Nanobody mutations at a hydrophobic site on a Cytophagales transposase

A leucine at the very end of the target chain offers a binder both a greasy side chain and backbone atoms for hydrogen bonding. It lies beside a largely helical, hydrophobic patch with aspartates at its edges. The target is a transposase family protein from Cytophagales, possibly a single domain of it, and the binder is a 112-residue nanobody. All structures and binding effects here are computed, not measured, and may be mistaken.

Target: MEISSYFETIADFRVQGRCLHALDDILALVLLGILADNDDFVEIVDFGQDNLAALRADFGLKLANGIPSVDTLERVFKHLNINSLQSCYNRLLTDL

Starting nanobody: EVQLVESGGGLVQAGGSLRLSCVASGIGANLNVAAWYRQPPGNERDWVATIVKDAGLYADSVKGRFTVSRDNAKNTLYLQMNSLEPEDTATYYCWDKIRRIWGQGTLVTVSS

Predicted complex (target, then binder):
């Protein structure tokens, strides 16, 4: 399943070459975590760790360096444009 | 408007199996992103499983025992429940994650 392309319009604010986790993986992980009834980043990280193999095999996430930390999720989502993110999630969910 | 109707609930002995169905109807109806929830007697509604297209995500309490699937041609979501335990006793609800619509529920009772 190819969901990462839905996030191509979201600019990555981070310093390239120092990012352990691809932005599209982060955004897809959080969406899938929410769909699996997780309410905060602590739960989403736990969800990701418990489901790493399925996320890679069934949902096509790379996650080359495993699951991001809670701090990484908090930092990324603090700097994202909320309206742009909601638009991408809504478009992905409508197309599914 | 979209409607969801669950079926397949009933009384089953511990260790047994049941398959629940949720049929979606109405203009634009599909179950591409949908979930099963359950409400044990006297308790809150708990998440059981979510399907995203053809891949499932599961609550820890049901992993390895329950399988969510769908038949696109019939607009039907399934929950295959194996190795049932008395703790699985609940009313099971289908939830369309996109349209935010609940079904009416189907009761599953697991006796020891």
């Amino acid at each position: 399943m190819e969901i990462s392309s839905y996030f191509e319009t979201i600019a990555d604010f981070r310093v390239q070459g120092r990012c352990l986790h691809a932005l599209d993986d982060i955004l897809a992980l959080v969406l899938l975590g929410i769909l699996a009834d997780n309410d905060d980043f602590v739960e989403i990280v736990d969800f990701g760790q418990d489901n790493l193999a399925a996320l890679r095999a069934d949902f096509g996430l790379k996650l080359a360096n495993g699951i991001p930390s809670v701090d990484t999720l908090e930092r990324v989502f603090k700097h994202l444009n909320i309206n742009s993110l909601q638009s991408c999630y809504n478009r992905l969910l409508t197309d599914l | 408007e979209v409607q969801l109707v669950e079926s397949g609930g009933g009384l089953v002995q511990a260790g047994g199996s049941l398959r629940l169905s949720c049929v979606a109807s109405g203009i634009g109806a599909n179950l591409n992103v949908a979930a099963w929830y359950r409400q044990p007697p006297g308790n809150e509604r708990d998440w059981v499983a979510t399907i995203v297209k053809d891949a499932g995500l599961y609550a820890d309490s049901v992993k390895g025992r329950f399988t969510v699937s769908r038949d696109n041609a019939k607009n039907t979501l399934y929950l295959q429940m194996n190795s049932l335990e008395p703790e699985d006793t609940a009313t099971y609800y289908c939830w369309d994650k996109i349209r935010r619509i609940w079904g009416q529920g189907t009761l599953v009772t697991v006796s020891s």

Numbering runs sequentially along each chain, not by an antibody scheme. Mutations are always in the binder, and each mutant is made from and compared with the current lead, initially the starting nanobody.

The first mutant changes Gly56 to Asp in CDR2, where the glycine only grazes target Phe59. Once the aspartate is introduced, the binder is predicted to bind more weakly. No reliable pose emerges, so contacts cannot explain the loss, though the loop may need glycine's flexibility.

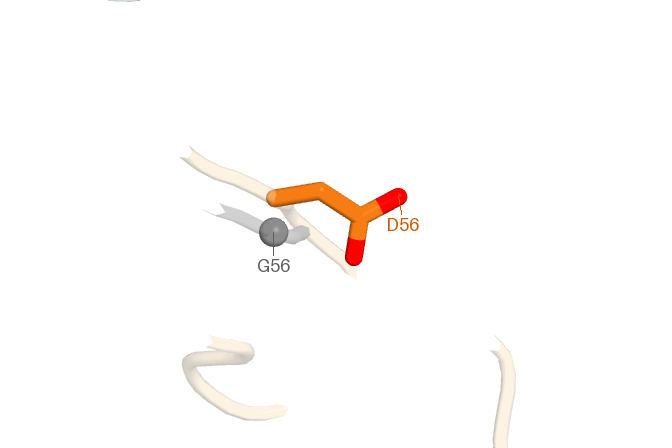
Gly56 to Asp, with no target residue near enough to draw; close-ups show old side chains in gray, new ones in orange and target residues in blue. Here and below, any dashes link polar atoms that lie close in one sampled model; some don't hold up in repeat predictions, and the text doesn't count them.

In CDR3, Ile98 to Leu alters the residue resting on target Leu93. The mutation leaves predicted affinity about the same and is not kept. Leucine makes the same contact, suggesting that either shape serves, although binder Lys97 loses its hydrogen bond to the backbone of target Leu35.

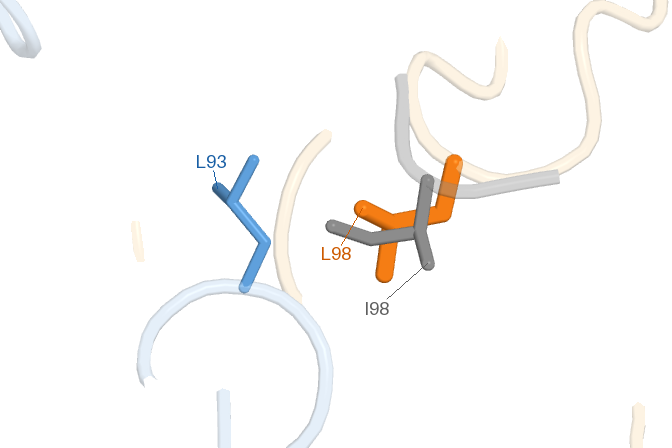
Ile98 to Leu beside target Leu93.

Thr50 to Phe in CDR2 comes paired with Ile98 to Glu. The threonine packs against target Leu35 and hydrogen-bonds to its backbone, while the isoleucine touches target Leu93. With both in place, the binder is expected to bind far worse. It has no dependable pose. Replacing a small hydroxyl-bearing residue with a ring could be responsible, as could putting a charge beside a leucine.

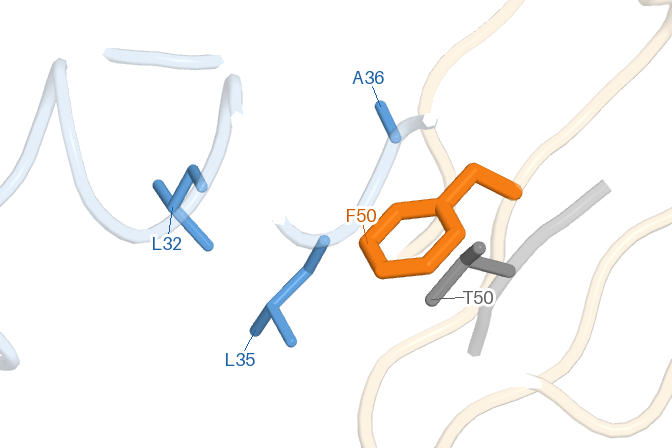
Thr50 to Phe with target Leu32, Leu35 and Ala36.

Ala55 to Leu and Gly56 to Pro change CDR2 neighbors, the first lying against target Phe59 and the second just brushing it. Once they are introduced, modelled binding is weaker. Leu55 adds contacts with target Met1 and Asp58, and binder Leu57 reaches target Asn51, but Pro56 still hardly meets the target. Crowding or a strained loop may outweigh the extra contact.

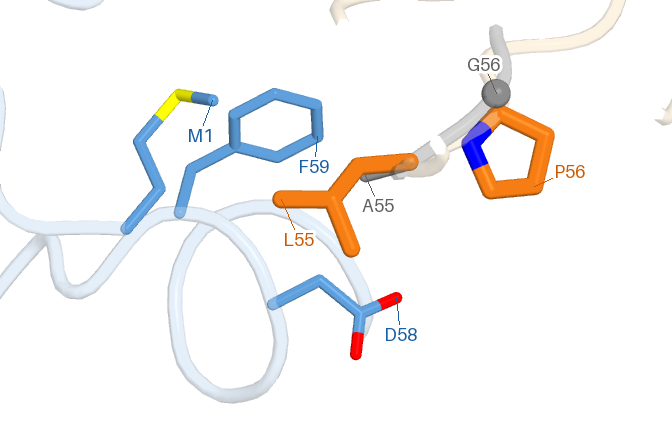
Ala55 to Leu and Gly56 to Pro near target Met1, Asp58 and Phe59.

Thr50 to Lys with Gly56 to Arg replaces the hydrogen-bond partner of target Leu35 and the glycine near target Phe59. These mutations severely compromise predicted affinity, and no convincing pose remains. Long, charged side chains may fit poorly against this hydrophobic surface, but their separate effects are unknown.

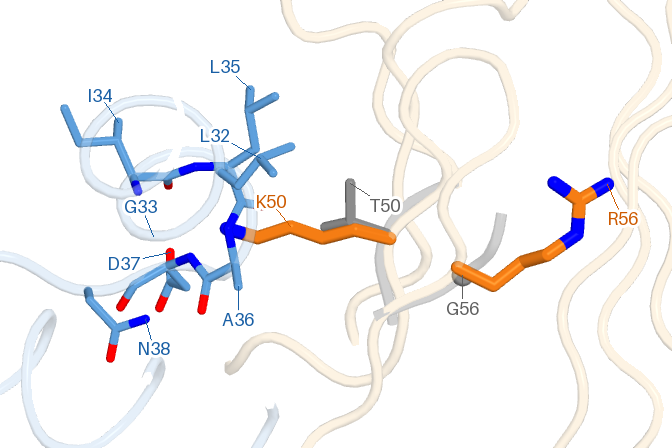
Thr50 to Lys and Gly56 to Arg, overlaid on the current lead's pose, with target Leu32 through Asn38.

Leu57 to Tyr changes a CDR2 residue that sits against target Ala36, Phe47 and Phe59. With tyrosine in place, the binder is expected to bind worse. The ring keeps those partners and adds target Asn51, while binder Lys63 loses its hydrogen bond to that asparagine. The tyrosine hydroxyl finds no hydrogen bond with the target, so partly burying it may be costly.

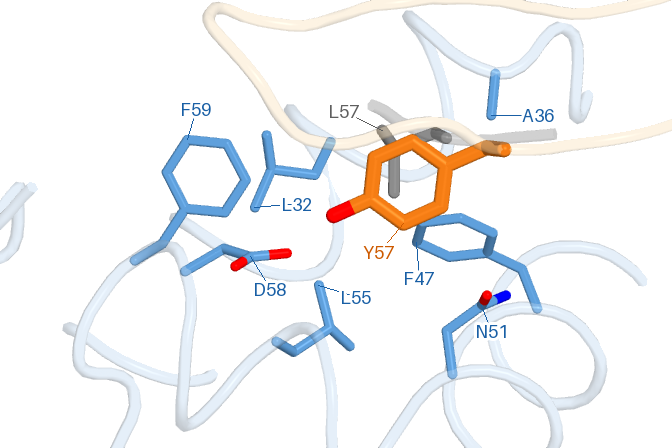
Leu57 to Tyr among target Ala36, Phe47, Asn51 and Phe59.

Val52 to Gly is combined with Ile98 to Trp. The CDR2 valine touches target Met1, Phe59 and Leu96, and the isoleucine touches target Leu93. Once both are introduced, predicted binding is far weaker, with no trustworthy pose. Glycine probably leaves a hole in the hydrophobic contact, though the bulky tryptophan could also interfere.

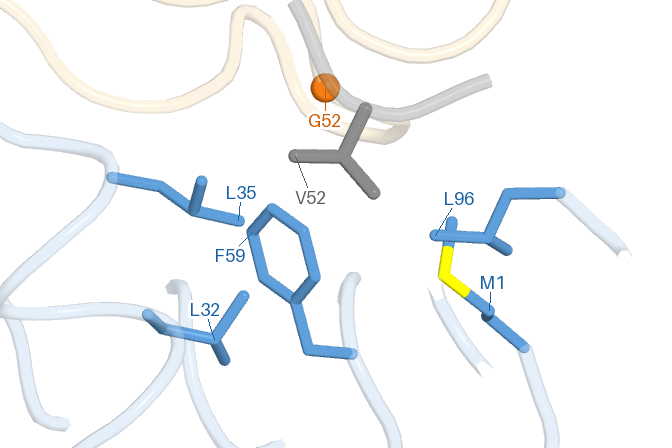
Val52 to Gly, overlaid on the current lead's pose, with target Met1, Leu32, Leu35, Phe59 and Leu96.

In CDR1, Asn32 to Tyr replaces a residue that both touches target Leu96 and hydrogen-bonds to its backbone. The mutation lowers predicted affinity. Tyrosine retains the packing without the hydrogen bond, and binder Lys53 slips off the same leucine. The small amide seems better suited to the target's chain end.

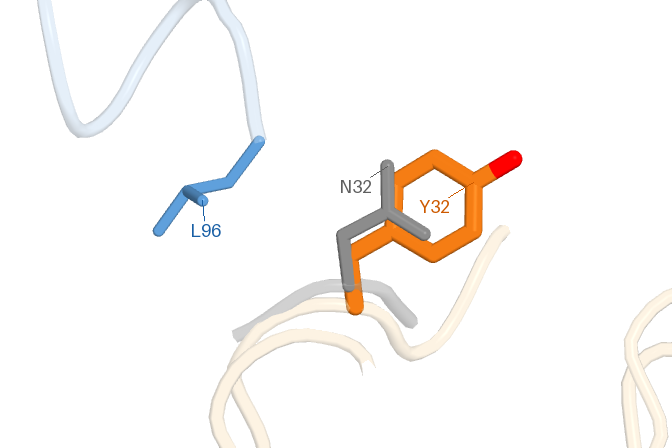
Asn32 to Tyr beside target Leu96.

Lys53 to Tyr changes a CDR2 side chain lying along target Met1 and Leu96. With this mutation, the binder is expected to bind worse. Tyrosine keeps both contacts and hydrogen-bonds to the backbone of target Asp95, but binder Lys97 loses its bond to target Leu35. That trade, or the loss of positive charge, may account for the decline.

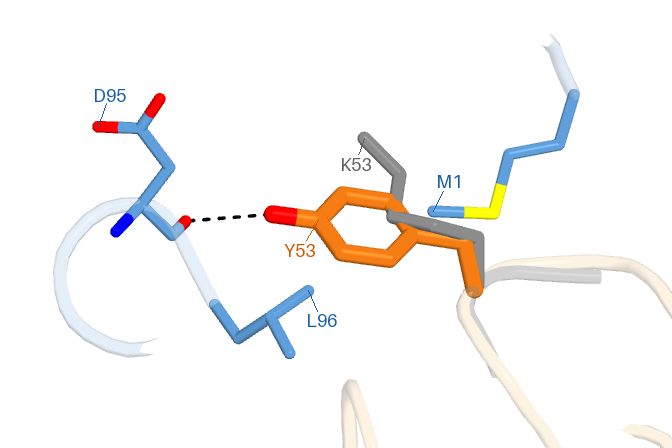
Lys53 to Tyr with target Met1, Asp95 and Leu96.

Val33 to Lys in CDR1 accompanies Leu57 to Tyr. The valine contacts target Leu35 and Leu96, and the leucine contacts target Ala36, Phe47 and Phe59. Once the pair is introduced, modelled binding weakens. The nanobody docks differently, with Lys33 forming a salt bridge to target Glu43 and Tyr57 hydrogen-bonding to target Asp46. Tyrosine alone keeps the original pose, so a charge between the two target leucines probably drives the move.

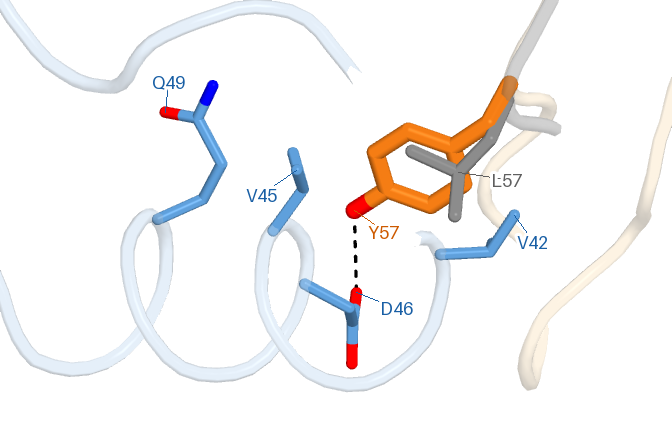
Leu57 to Tyr, with the earlier binder overlaid on the mutant's pose, near target Val42, Val45, Asp46 and Gln49.

Asn30 to Arg is paired with Leu57 to Phe. The CDR1 asparagine has no stable target contact, whereas the leucine meets target Ala36, Phe47 and Phe59. The mutations boost predicted affinity, and this mutant becomes the current lead. Phe57 adds target Asn51, binder Val52 trades target Met1 for Leu32 and Leu35, and binder Ala55 reaches target Asp58. Arg30 makes no lasting contact. A ring without tyrosine's hydroxyl may suit this patch, but neither mutation is tested alone.

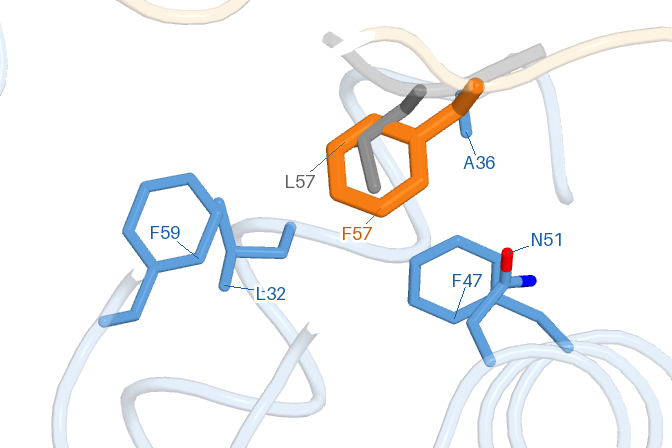
Leu57 to Phe among target Leu32, Ala36, Phe47, Asn51 and Phe59.

Phe57 to Ile with Ile98 to Gly changes that ring and the residue touching target Leu93. With both in place, the binder is expected to bind worse. Ile57 keeps the two target phenylalanines and gains target Leu32 but gives up target Ala36 and Asn51, and Gly98 holds no steady contact. Binder Arg30 and Lys63 gain hydrogen bonds to the target backbone, apparently too little to offset the lost packing.

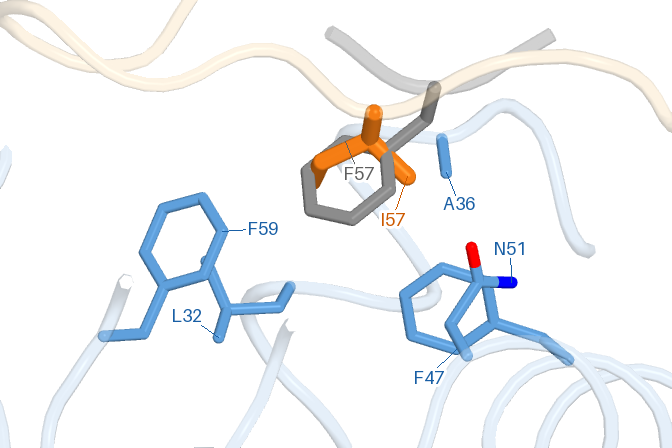
Phe57 to Ile with target Leu32, Ala36, Phe47, Asn51 and Phe59.

Lys53 to Tyr returns in the current lead, where the lysine rests on target Leu96. Once it is introduced, predicted binding is weaker. Tyrosine touches target Met1 as well, but binder Val52 leaves target Leu96, and binder Lys97 again loses its hydrogen bond to target Leu35. The repetition suggests that a ring here disturbs the fit nearby.

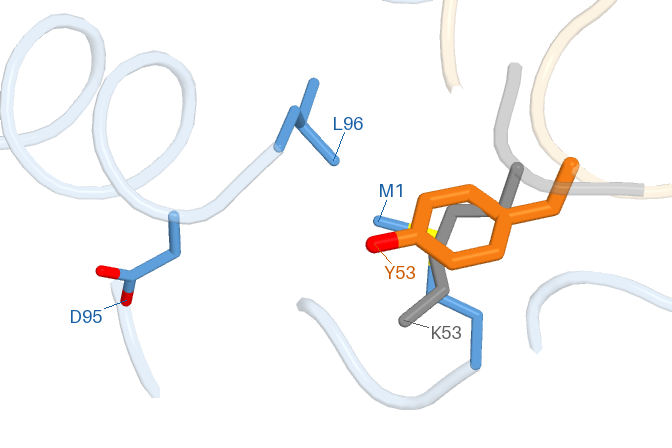
Lys53 to Tyr near target Met1, Asp95 and Leu96.

Val33 to Pro alters the CDR1 residue packed against target Leu35 and Leu96. The mutation raises predicted affinity, and the mutant becomes the current lead. Proline keeps both leucines and adds target Leu93, whose backbone now accepts a hydrogen bond from binder Arg30, although binder Asn32 and Lys53 stop packing against target Leu96. The compact, nonpolar ring probably fits the leucine cluster and may steady the loop.

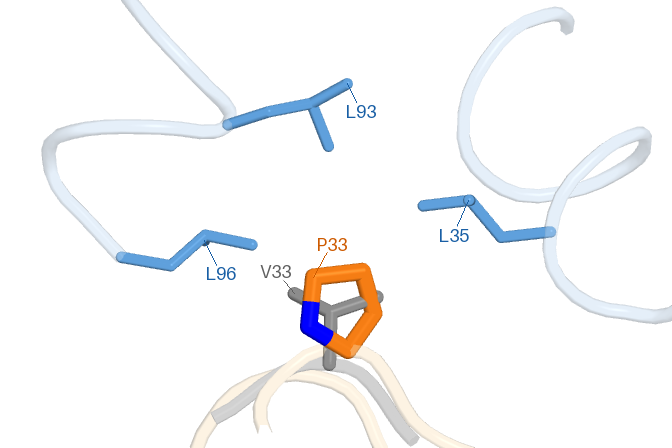
Val33 to Pro among target Leu35, Leu93 and Leu96.

Lys53 to Arg changes a side chain that now only skims target Met1. With arginine in place, the binder is expected to bind better, and this mutant takes over as the current lead. Arg53 lies against both target Met1 and Leu96. It probably supplies the reach to cover them while staying flexible and positively charged, although no salt bridge appears.

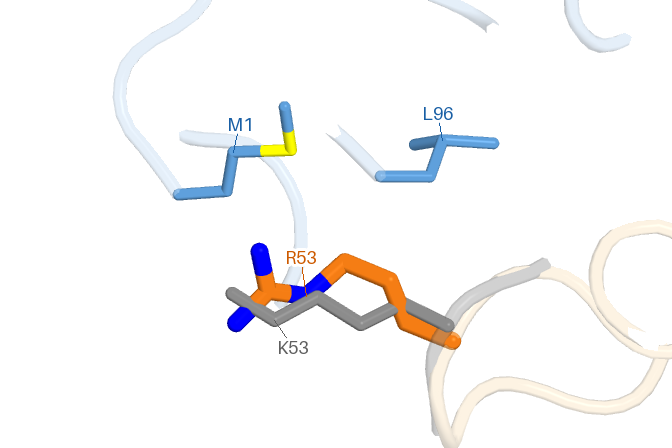
Lys53 to Arg beside target Met1 and Leu96.

Asn32 to Leu and Arg53 to Thr replace the hydrogen-bond partner of target Leu96 and the side chain spanning target Met1 and Leu96. Once they are introduced, modelled binding is far weaker. Both new residues make only glancing contact, and binder Arg30 and Pro33 lose their hold on target Leu93. Leucine's side chain cannot hydrogen-bond and threonine is short, so either could loosen the grip on the chain end.

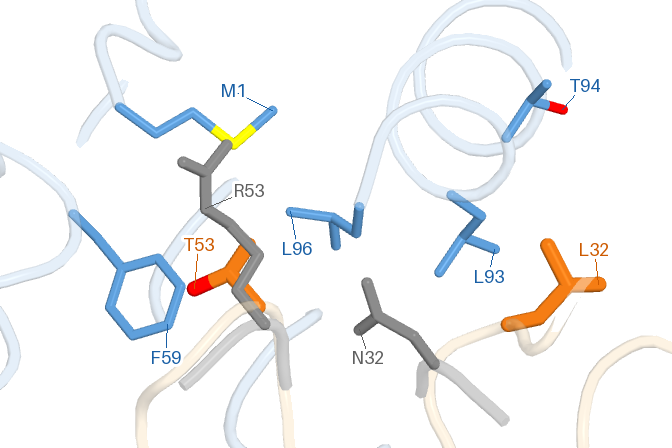
Asn32 to Leu and Arg53 to Thr with target Met1, Phe59, Leu93, Thr94 and Leu96.

Arg30 to Ile comes with Phe57 to Ser. The arginine hydrogen-bonds to the backbone of target Leu93 and Thr94, and the ring covers target Ala36, Phe47, Asn51 and Phe59. The mutations sharply reduce predicted affinity. In a changed pose, Ser57 has no stable contact and Ile30 takes over target Ala36, Phe47 and Phe59, suggesting that this patch draws in whichever hydrophobic side chain is available.

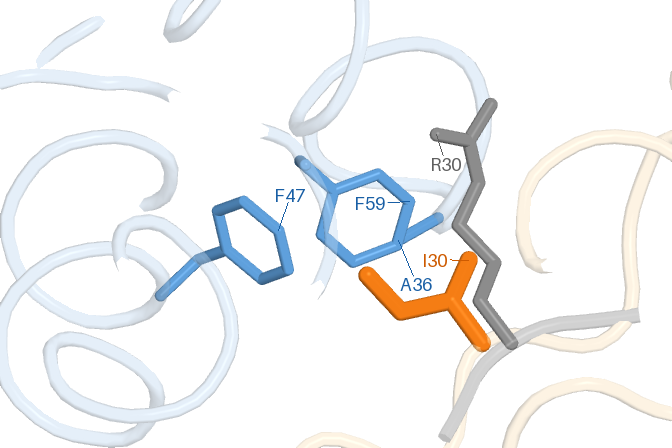
Arg30 to Ile, with the earlier binder overlaid on the mutant's pose, near target Ala36, Phe47 and Phe59.

Ala55 to Asp changes a residue tucked against target Asp58 and Phe59. With aspartate in place, the binder is expected to bind far worse. The pose shifts and Asp55 finds no steady partner, probably because the original fit would force its charge against another carboxylate and an aromatic ring.

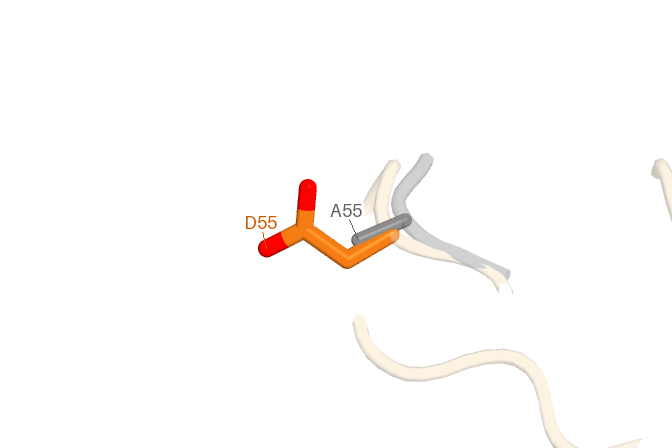
Ala55 to Asp, with the earlier binder overlaid on the mutant's pose and no target residue near enough to draw.

Arg53 to Ile replaces the side chain lying across target Met1 and Leu96. Once isoleucine is introduced, predicted binding is far weaker. There is no reliable pose to inspect, but hydrophobicity alone seems insufficient here; length, charge or both may matter.

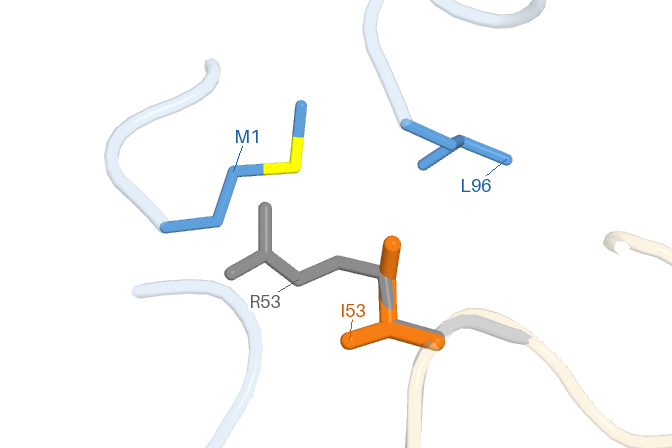
Arg53 to Ile, overlaid on the current lead's pose, with target Met1 and Leu96.

The best design overall carries Asn30 to Arg, Val33 to Pro, Lys53 to Arg and Leu57 to Phe. Its interface is modelled with confidence, and it is predicted to bind far better than the starting nanobody.

Final nanobody: EVQLVESGGGLVQAGGSLRLSCVASGIGARLNPAAWYRQPPGNERDWVATIVRDAGFYADSVKGRFTVSRDNAKNTLYLQMNSLEPEDTATYYCWDKIRRIWGQGTLVTVSS

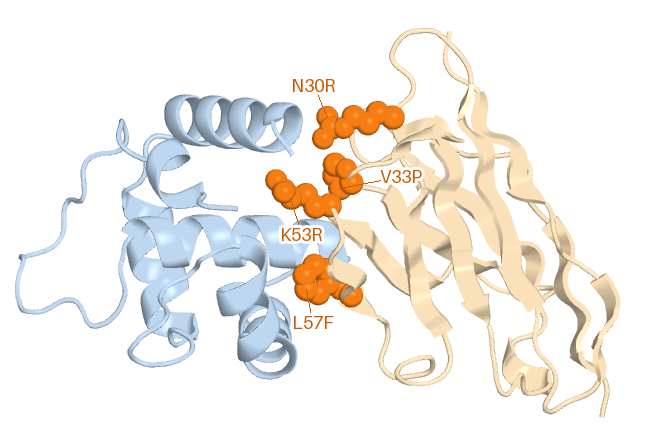
The final complex, with the target in pale blue, the binder in pale orange and the side chains that differ from the start as orange spheres.

The predictions favor a binder that covers two adjoining hydrophobic areas. Target Leu35, Leu93 and Leu96 suit compact nonpolar side chains, with proline at binder position 33, valine at 52 and isoleucine or leucine at 98. Target Ala36, Phe47 and Phe59 are covered by phenylalanine at binder position 57, flanked by the small Ala55 and Gly56. Target Met1 and Leu96 favor a long, basic residue at binder position 53, with arginine the best of those tried.

The favored polar contacts mostly use the target's backbone: binder Arg30 to target Leu93 and Thr94, binder Asn32 to target Leu96, and binder Thr50 and Lys97 to target Leu35. The framework adds binder Tyr37 and Trp47 against target Asp37, and a salt bridge from binder Lys63 to target Asp50, though none of these is tested by mutation.

The predictions argue against aspartate at binder positions 55 and 56, tyrosine at 32, 53 and 57, and isoleucine at 53. Paired mutations also caution, less certainly, against bulk at binder position 50, charge at 33 and glycine at 52 or 98. Extra contacts alone are a poor guide, since several mutants gain them and are still predicted to bind more weakly.